# Editing a nanobody against a Ciceribacter Omp19 domain protein

The target is the alkaline proteinase inhibitor/outer membrane lipoprotein Omp19 domain-containing protein from Ciceribacter.

Target sequence: MTPGRLIPASASRIAWFLFAMTITLLSAKAAGAGPEQFVGRWNVQSGGTGECTVELRSERNDGRFVARATACTGALASVRAWKPVPRGLSLLGRDETVIVTFEPVRGILFGRLVDGTLVAMRRMHD

Starting nanobody, numbered sequentially along the chain: QVKLQQSGGGLVQPGGSLRLSCAASESISPFSRMGWYRQAPGNQRELVATISYLGSTFYADSVKGRFTISRDNAKNTVYLQMNNLEPGDTAVYYCNLQAFISWSNLASYWGQGTQVTVSS

Predicted structure:
Amino acid sequence: MTPGRLIPASASRIAWFLFAMTITLLSAKAAGAGPEQFVGRWNVQSGGTGECTVELRSERNDGRFVARATACTGALASVRAWKPVPRGLSLLGRDETVIVTFEPVRGILFGRLVDGTLVAMRRMHD
Amino acid sequence: QVKLQQSGGGLVQPGGSLRLSCAASESISPFSRMGWYRQAPGNQRELVATISYLGSTFYADSVKGRFTISRDNAKNTVYLQMNNLEPGDTAVYYCNLQAFISWSNLASYWGQGTQVTVSS
């Protein structure tokens, strides 16, 4: 039996481990503030096109986050991608054309189309 | 239902200024935008400027830097300050309110229109 083998190595590695954990937690908090909060399925209501569904995904295609519109018409039918912005998110079409930029209002994302038509979206209930 | 009463407008020389007002007859949902559209004879109606309940604004490129939209939520009123007016700004200006009455009920209301004429 070698009793001294555990004590010196354990004390040194505990200090190193706590330091590494602190750095990891700070990095995780900063890295986790972005798009993850918007990922999922959303009901979209528009004055001009009625109700449809948009899925916001974390996967990328051509460097952009993927979005899928289902049963959307008009400008919203062109949604292909999305990006976070400082106060919400934007839905994008081809060639990074901005279709709508949303800001949060009491848990609902709220914006307008280029023509002025009002648009809102809220998370789907399952 | 909600009535939008417009005031302001008239005849002004190029480089002049006008202020348009639009008052709603009732309190308006926080999930709303008010704004101004204009239509010249023979043209399609075009969006000029909008403002959300929280004060987020949009301006058409043709008016950016010259027009300012503002909103007084306590008075349910939107204003359009139009500076450095040009003959191309001649049109009938219509106030618009779009609001979610509920998730499934989006309403759109229009003012009666006011003429703005910019002429030497």
């Amino acid at each position: 039996m070698t009793p001294g083998r555990l004590i010196p190595a354990s004390a040194s590695r505990i200090a190193w481990f706590l330091f590494a954990m602190t750095i990891t937690l700070l990095s995780a908090k900063a890295a986790g503030a972005g798009p993850e909060q918007f990922v999922g399925r959303w009901n979209v209501q528009s004055g001009g096109t009625g109700e449809c569904t948009v899925e916001l995904r974390s996967e990328r295609n051509d460097g952009r986050f993927v979005a899928r519109a289902t049963a959307c018409t008009g400008a919203l039918a062109s949604v292909r991608a999305w990006k976070p912005v400082p106060r919400g998110l934007s839905l994008l079409g081809r060639d990074e054309t901005v279709i709508v930029t949303f800001e949060p209002v009491r848990g609902i994302l709220f914006g307008r189309l280029v023509d002025g038509t009002l648009v809102a979206m809220r998370r789907m209930h399952d | 239902q909600v009535k939008l009463q417009q005031s302001g407008g008239g005849l002004v020389q190029p480089g002049g200024s006008l202020r348009l007002s639009c008052a709603a007859s009732e309190s308006i949902s926080p999930f709303s935008r008010m704004g101004w559209y204009r239509q010249a004879p023979g043209n399609q109606r075009e969006l000029v400027a909008t403002i959300s309940y929280l004060g987020s604004t949009f301006y058409a490129d043709s008016v950016k830097g010259r027009f300012t939209i503002s909103r007084d939520n306590a008075k349910n009123t939107v204003y359009l300050q139009m500076n450095n007016l040009e003959p191309g700004d001649t049109a009938v200006y219509y106030c618009n309110l779009q609001a979610f009455i509920s998730w499934s009920n989006l309403a759109s209301y229009w003012g009666q229109g006011t003429q703005v004429t910019v002429s030497s």

All structures and outcomes here are computed predictions, and none has been tested experimentally.

## Round 1: S104N

Against the target, the S104N form is predicted to perform better than the starting sequence. In the binder's CDR3, S104 only grazes target Q45, whereas asparagine hydrogen-bonds to it. The longer reach may help, and binder L54 also gains contact with target V105. This design becomes the parent sequence.

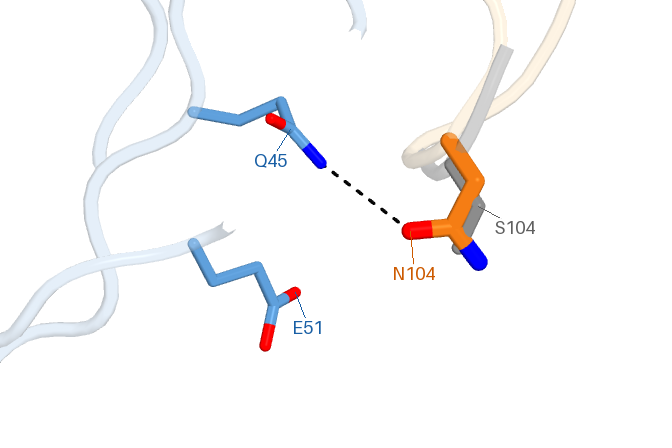
S104N beside target Q45 and E51, with the old side chain gray, the new one orange and target residues blue. These views use one predicted model apiece and draw its polar contacts as dashes; the discussion ignores those that don't recur across predictions.

## Round 2: Q98K

Carrying Q98K, the binder is expected to attach far less firmly. Q98, in CDR3, hydrogen-bonds to the backbone of target G116 and L118. The variant has no reliable pose, but lysine plausibly cannot replace an amide that both donates and accepts hydrogen bonds. Q98 stays.

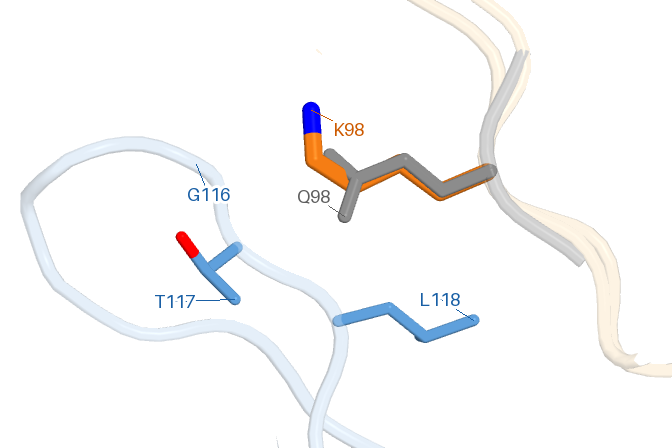
Q98K laid onto the earlier pose, near target G116, T117 and L118.

## Round 3: T50M

The prediction for T50M is a large setback. T50, in CDR2, lies at the edge of contact with target R112. Methionine may be too long for this space, though the model cannot place the variant with confidence, leaving the cause uncertain. T50 stays.

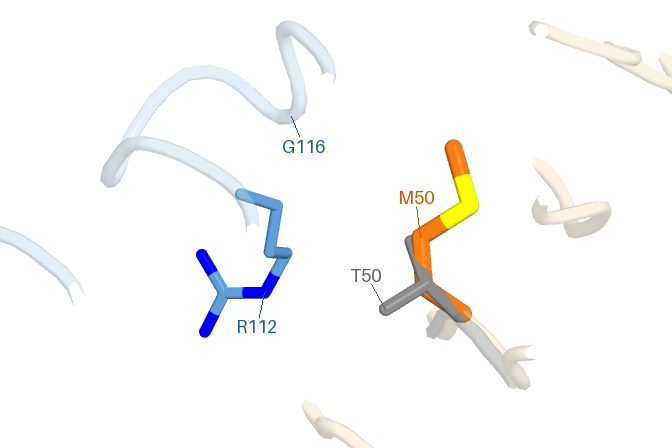
T50M laid onto the earlier pose, near target R112 and G116.

## Round 4: S32P

S32P is computed to be highly unfavorable for binding. S32, in CDR1, hardly meets target L118, so its contacts explain little, and no dependable pose emerges. Proline restricts the backbone and might distort the loop. The edit is dropped.

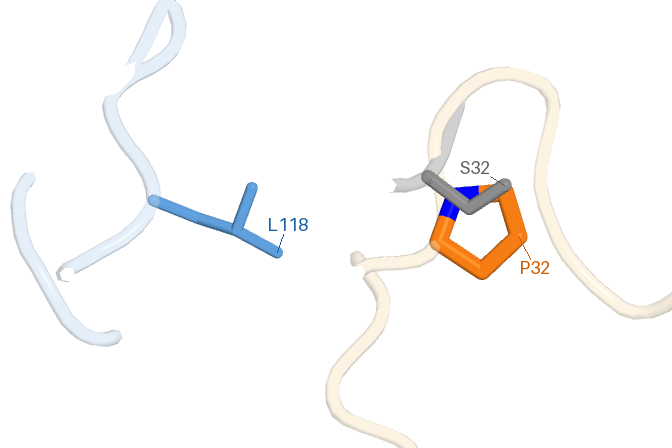
S32P beside target L118.

## Round 5: R33Y

The R33Y form outperforms the parent sequence in the model. R33, in CDR1, rests against target R112 and L118, bringing two positive charges together. Tyrosine keeps these contacts and extends to target F110 and G111.

Relief of repulsion and broader packing probably outweigh the losses: binder F58 leaves target R112, and binder Q98 gives up its bonds to the target backbone. R33Y is carried forward.

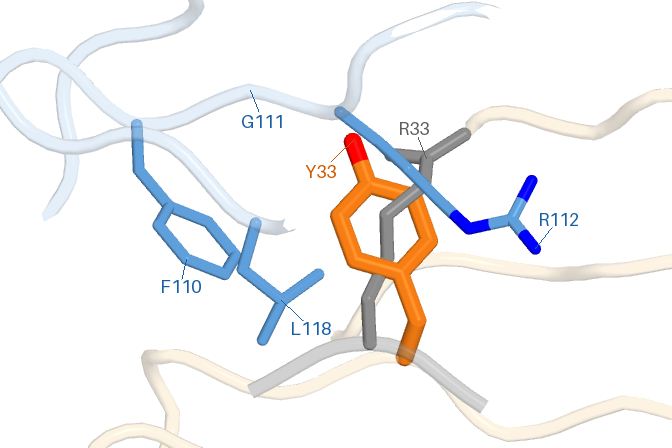
R33Y among target F110, G111, R112 and L118.

## Round 6: W103R

With W103R, the binder is predicted to attach less firmly. W103, in CDR3, spreads across target N43, V44, Q45, A120, M121 and R122, hydrogen-bonding to E51 and, through its backbone, to Q45. Arginine retains only the backbone bond and the contact with R122, a like charge. Lost ring packing and repulsion likely both count. W103 stays.

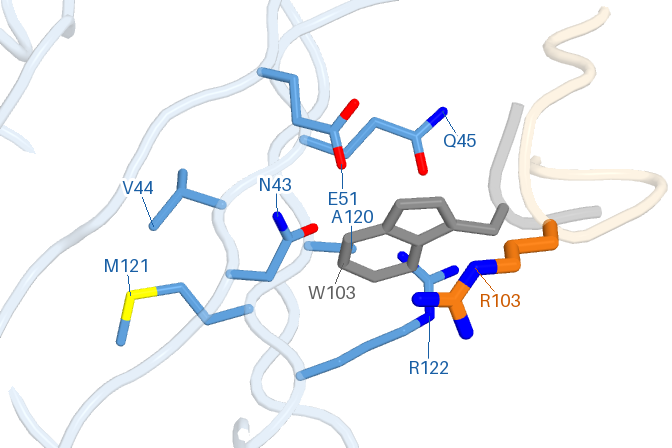
W103R with target N43, V44, Q45, E51 and A120 to R122.

## Round 7: F31Y

The computed verdict on F31Y is a neutral change. In CDR1, either ring lies against the hydrophobic target residues V105, I108 and F110. The added hydroxyl seems to offer nothing, and the parent sequence keeps F31.

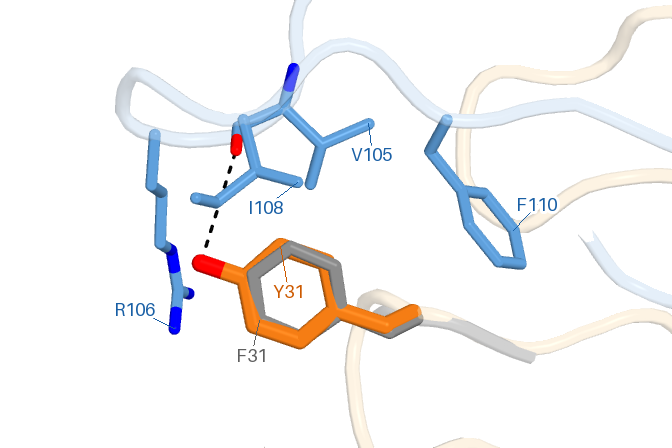
F31Y beside target V105, R106, I108 and F110.

## Round 8: S52Y

S52Y is predicted to be strongly unfavorable for binding. S52, in CDR2, hydrogen-bonds to target E103. Tyrosine instead presses against target E103 and G111, and the pose shifts. Despite new contacts elsewhere, binder Y33 comes away from target F110, G111 and R112. The ring appears too bulky here, so S52 stays.

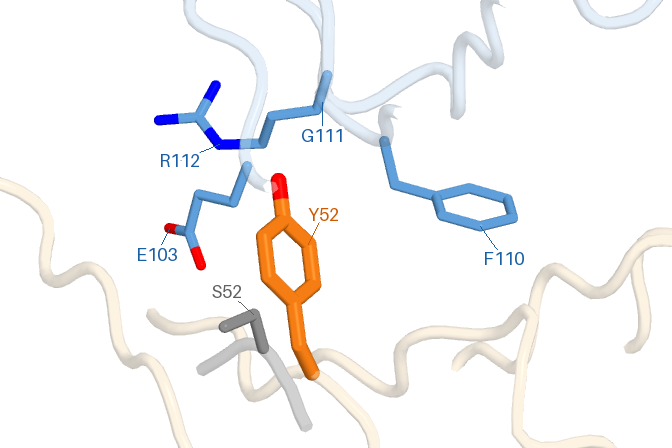
S52Y near target E103, F110, G111 and R112.

## Round 9: F31K

Against the target, the F31K form is expected to do worse than the parent sequence. Lysine still reaches target V105 and F110 but trades I108 for positively charged R106. Binder F100 also loses target Q45 and L118. A charge probably suits this hydrophobic patch poorly, and the edit is discarded.

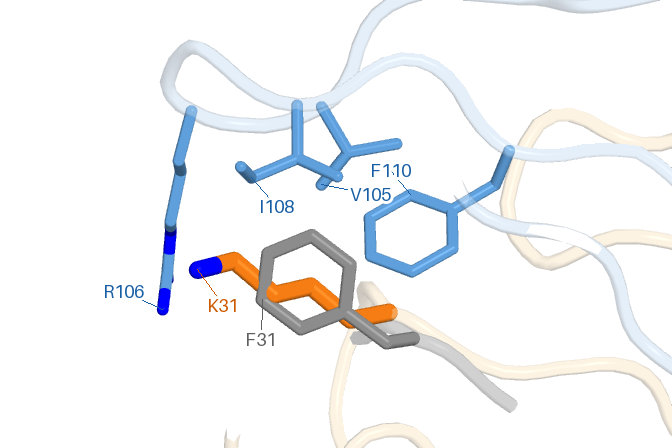
F31K beside target V105, R106, I108 and F110.

## Round 10: F100L

Carrying F100L, the binder should attach about as firmly, according to the model. F100, in CDR3, covers target Q45, F110, L118, V119 and A120, while leucine reaches only F110. Binder N104 also loses its bond to target Q45. New hydrogen bonds, from binder Y37 to the target D115 backbone and binder T50 to target R112, may compensate. F100 is retained.

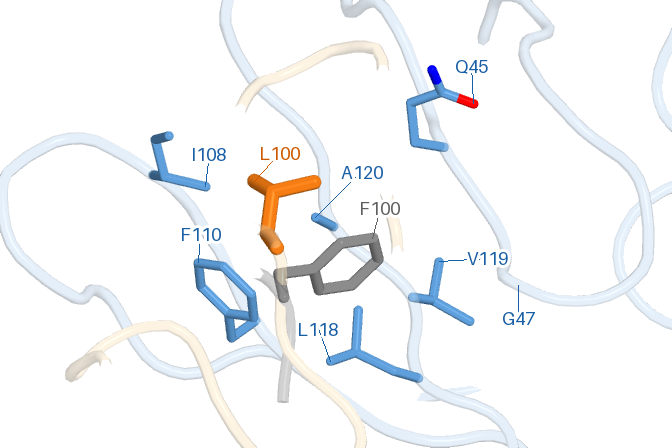
F100L with target Q45, G47, I108, F110 and L118 to A120.

## Round 11: F31I

For F31I, the predicted change is neutral. Isoleucine contacts the same target V105, I108 and F110, suggesting that hydrophobic character matters more here than a ring. Elsewhere, binder F100 loses some packing while binder Y37 and T50 gain hydrogen bonds. The parent sequence is unchanged.

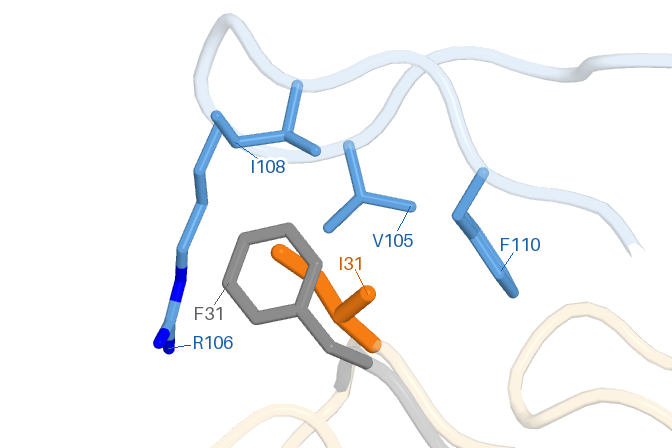
F31I beside target V105, R106, I108 and F110.

## Round 12: W103E

W103E is modelled as very unfavorable for binding. Glutamate touches only target R122, losing the remaining packing and the bonds to target Q45 and E51. Since neither charge replaces tryptophan, its broad ring is probably what this site needs. W103 stays.

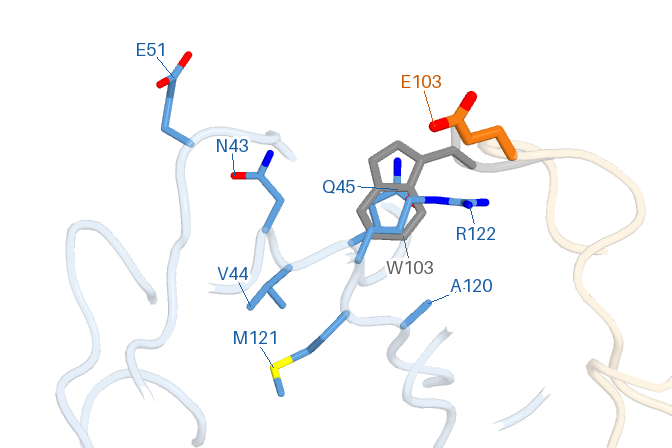
W103E with target N43, V44, Q45, E51 and A120 to R122.

## Round 13: A99G

The A99G form is predicted to perform on a par with the parent sequence. Alanine and glycine both just brush target L118 from CDR3, so the methyl group seems to contribute little. The edit is not adopted.

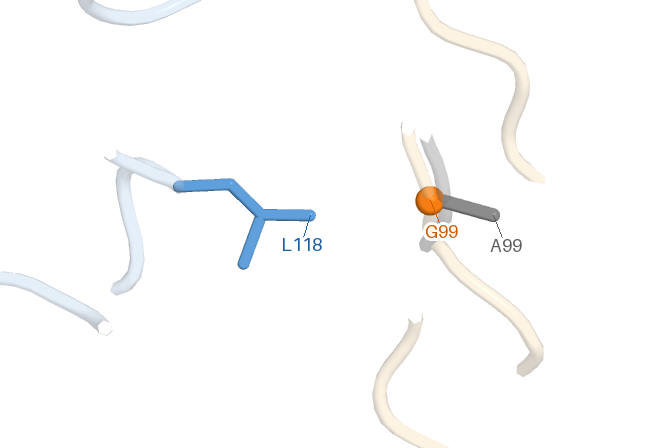
A99G beside target L118.

## Round 14: L106V

Carrying L106V, the binder is expected to attach more firmly. Both side chains sit against target G47 and L118, so the contacts do not explain the gain. The shorter, branched valine may fit more easily or steady CDR3. L106V joins the parent sequence.

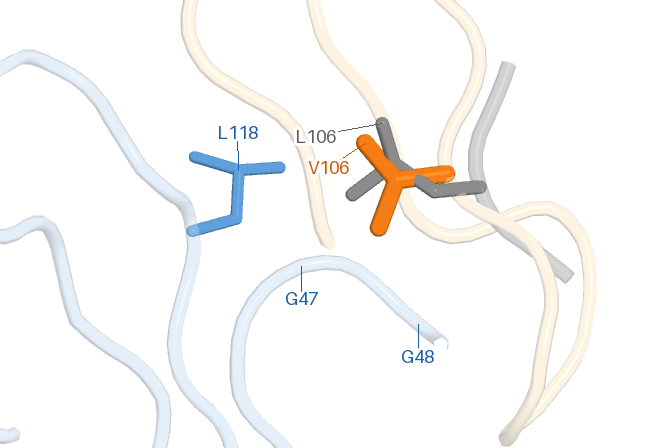
L106V near target G47, G48 and L118.

## Round 15: P30I

The modelled result for P30I is a neutral change. Isoleucine takes over proline's contacts from CDR1 to target V105 and R106, suggesting that either nonpolar residue serves. Framework residue Y37 loses a hydrogen bond to target R112 without evident cost. P30 stays.

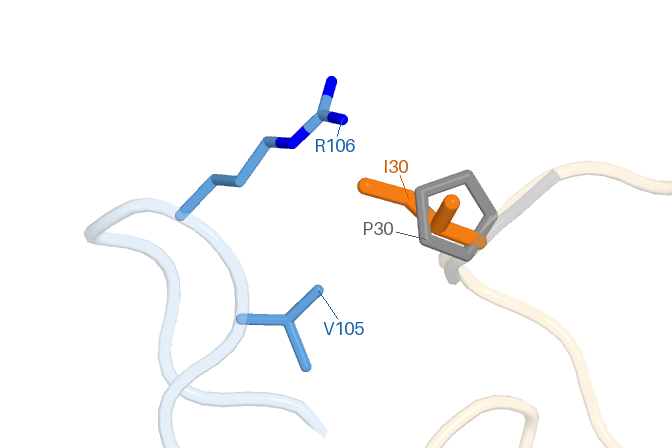
P30I beside target V105 and R106.

## Round 16: N104Y

N104Y is computed to be neutral for binding. Tyrosine gives up the hydrogen bond to target Q45 and only skims target Q45, G48 and E51. That bond therefore seems dispensable, and may not fully explain the gain in round 1. N104 is kept.

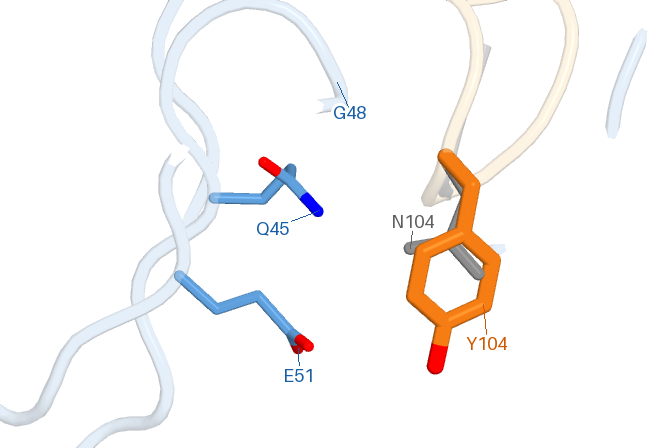
N104Y near target Q45, G48 and E51, with the old binder laid onto the new pose.

## Round 17: F100L

Now alongside V106, the F100L form is predicted to perform worse than the parent sequence. Leucine again reaches only target F110. The binder loses hydrogen bonds from Y37 to target R112 and from N104 and the W103 backbone to target Q45. Unlike in round 10, no new contacts appear, which may account for the difference. F100 stays.

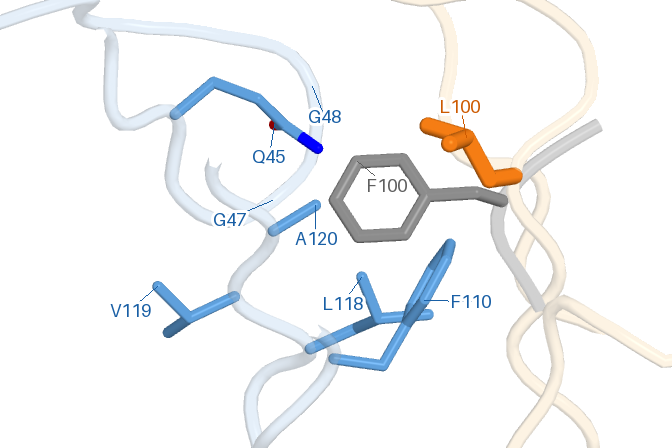
F100L with target Q45, G47, G48, F110 and L118 to A120.

## Round 18: F100N

With F100N, the binder is expected to attach about as firmly. Asparagine also touches only target F110, and the binder W103 backbone loses its bond to target Q45. A new bond from binder Q98 to target R112 may compensate, so reduced packing alone does not settle the outcome at this position. The edit is not adopted.

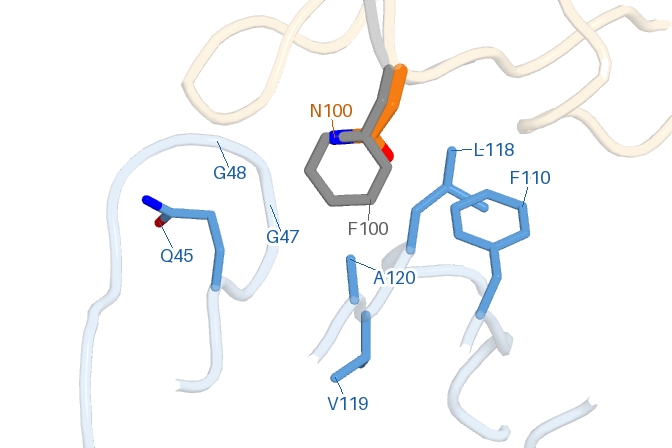
F100N with target Q45, G47, G48, F110 and L118 to A120.

## The resulting design

The best design combines R33Y, S104N and L106V. It is predicted to bind far better than the starting nanobody, with a confidently modelled interface.

Final sequence: QVKLQQSGGGLVQPGGSLRLSCAASESISPFSYMGWYRQAPGNQRELVATISYLGSTFYADSVKGRFTISRDNAKNTVYLQMNNLEPGDTAVYYCNLQAFISWNNVASYWGQGTQVTVSS

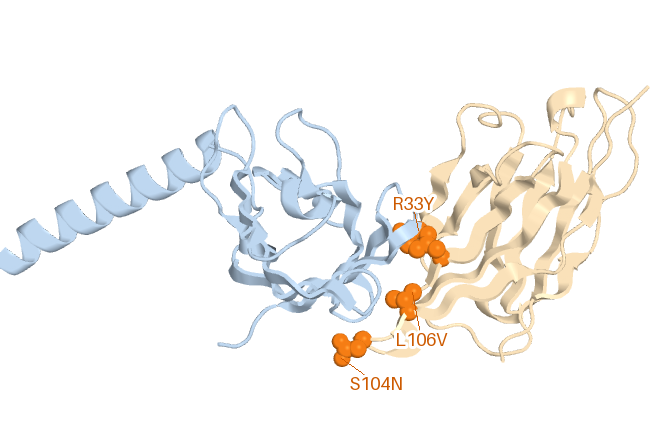
The final complex, with the target pale blue, the binder pale orange and the changed side chains as orange spheres.

## What this target wants from a binder

The predictions favor hydrophobic and aromatic side chains across the target's strands. Binder position 103 prefers tryptophan, spanning target N43, Q45 and A120 to R122 and bonding to E51. Binder position 33 does better with tyrosine than arginine beside target R112. Position 31 accepts phenylalanine, tyrosine or isoleucine against target V105, I108 and F110. At binder position 100, phenylalanine packs most widely, though smaller residues sometimes match its predicted binding.

Around this core, the model favors binder S52 bonding to target E103, binder Q98 bonding to the target G116 backbone, and valine over leucine at binder position 106. Asparagine or tyrosine serves at 104, and positions 30 and 99 tolerate the edits tried.

The predictions argue against positive charge at binder positions 31, 33 and 98, either charge at 103, added bulk at 50 or 52, and proline at 32.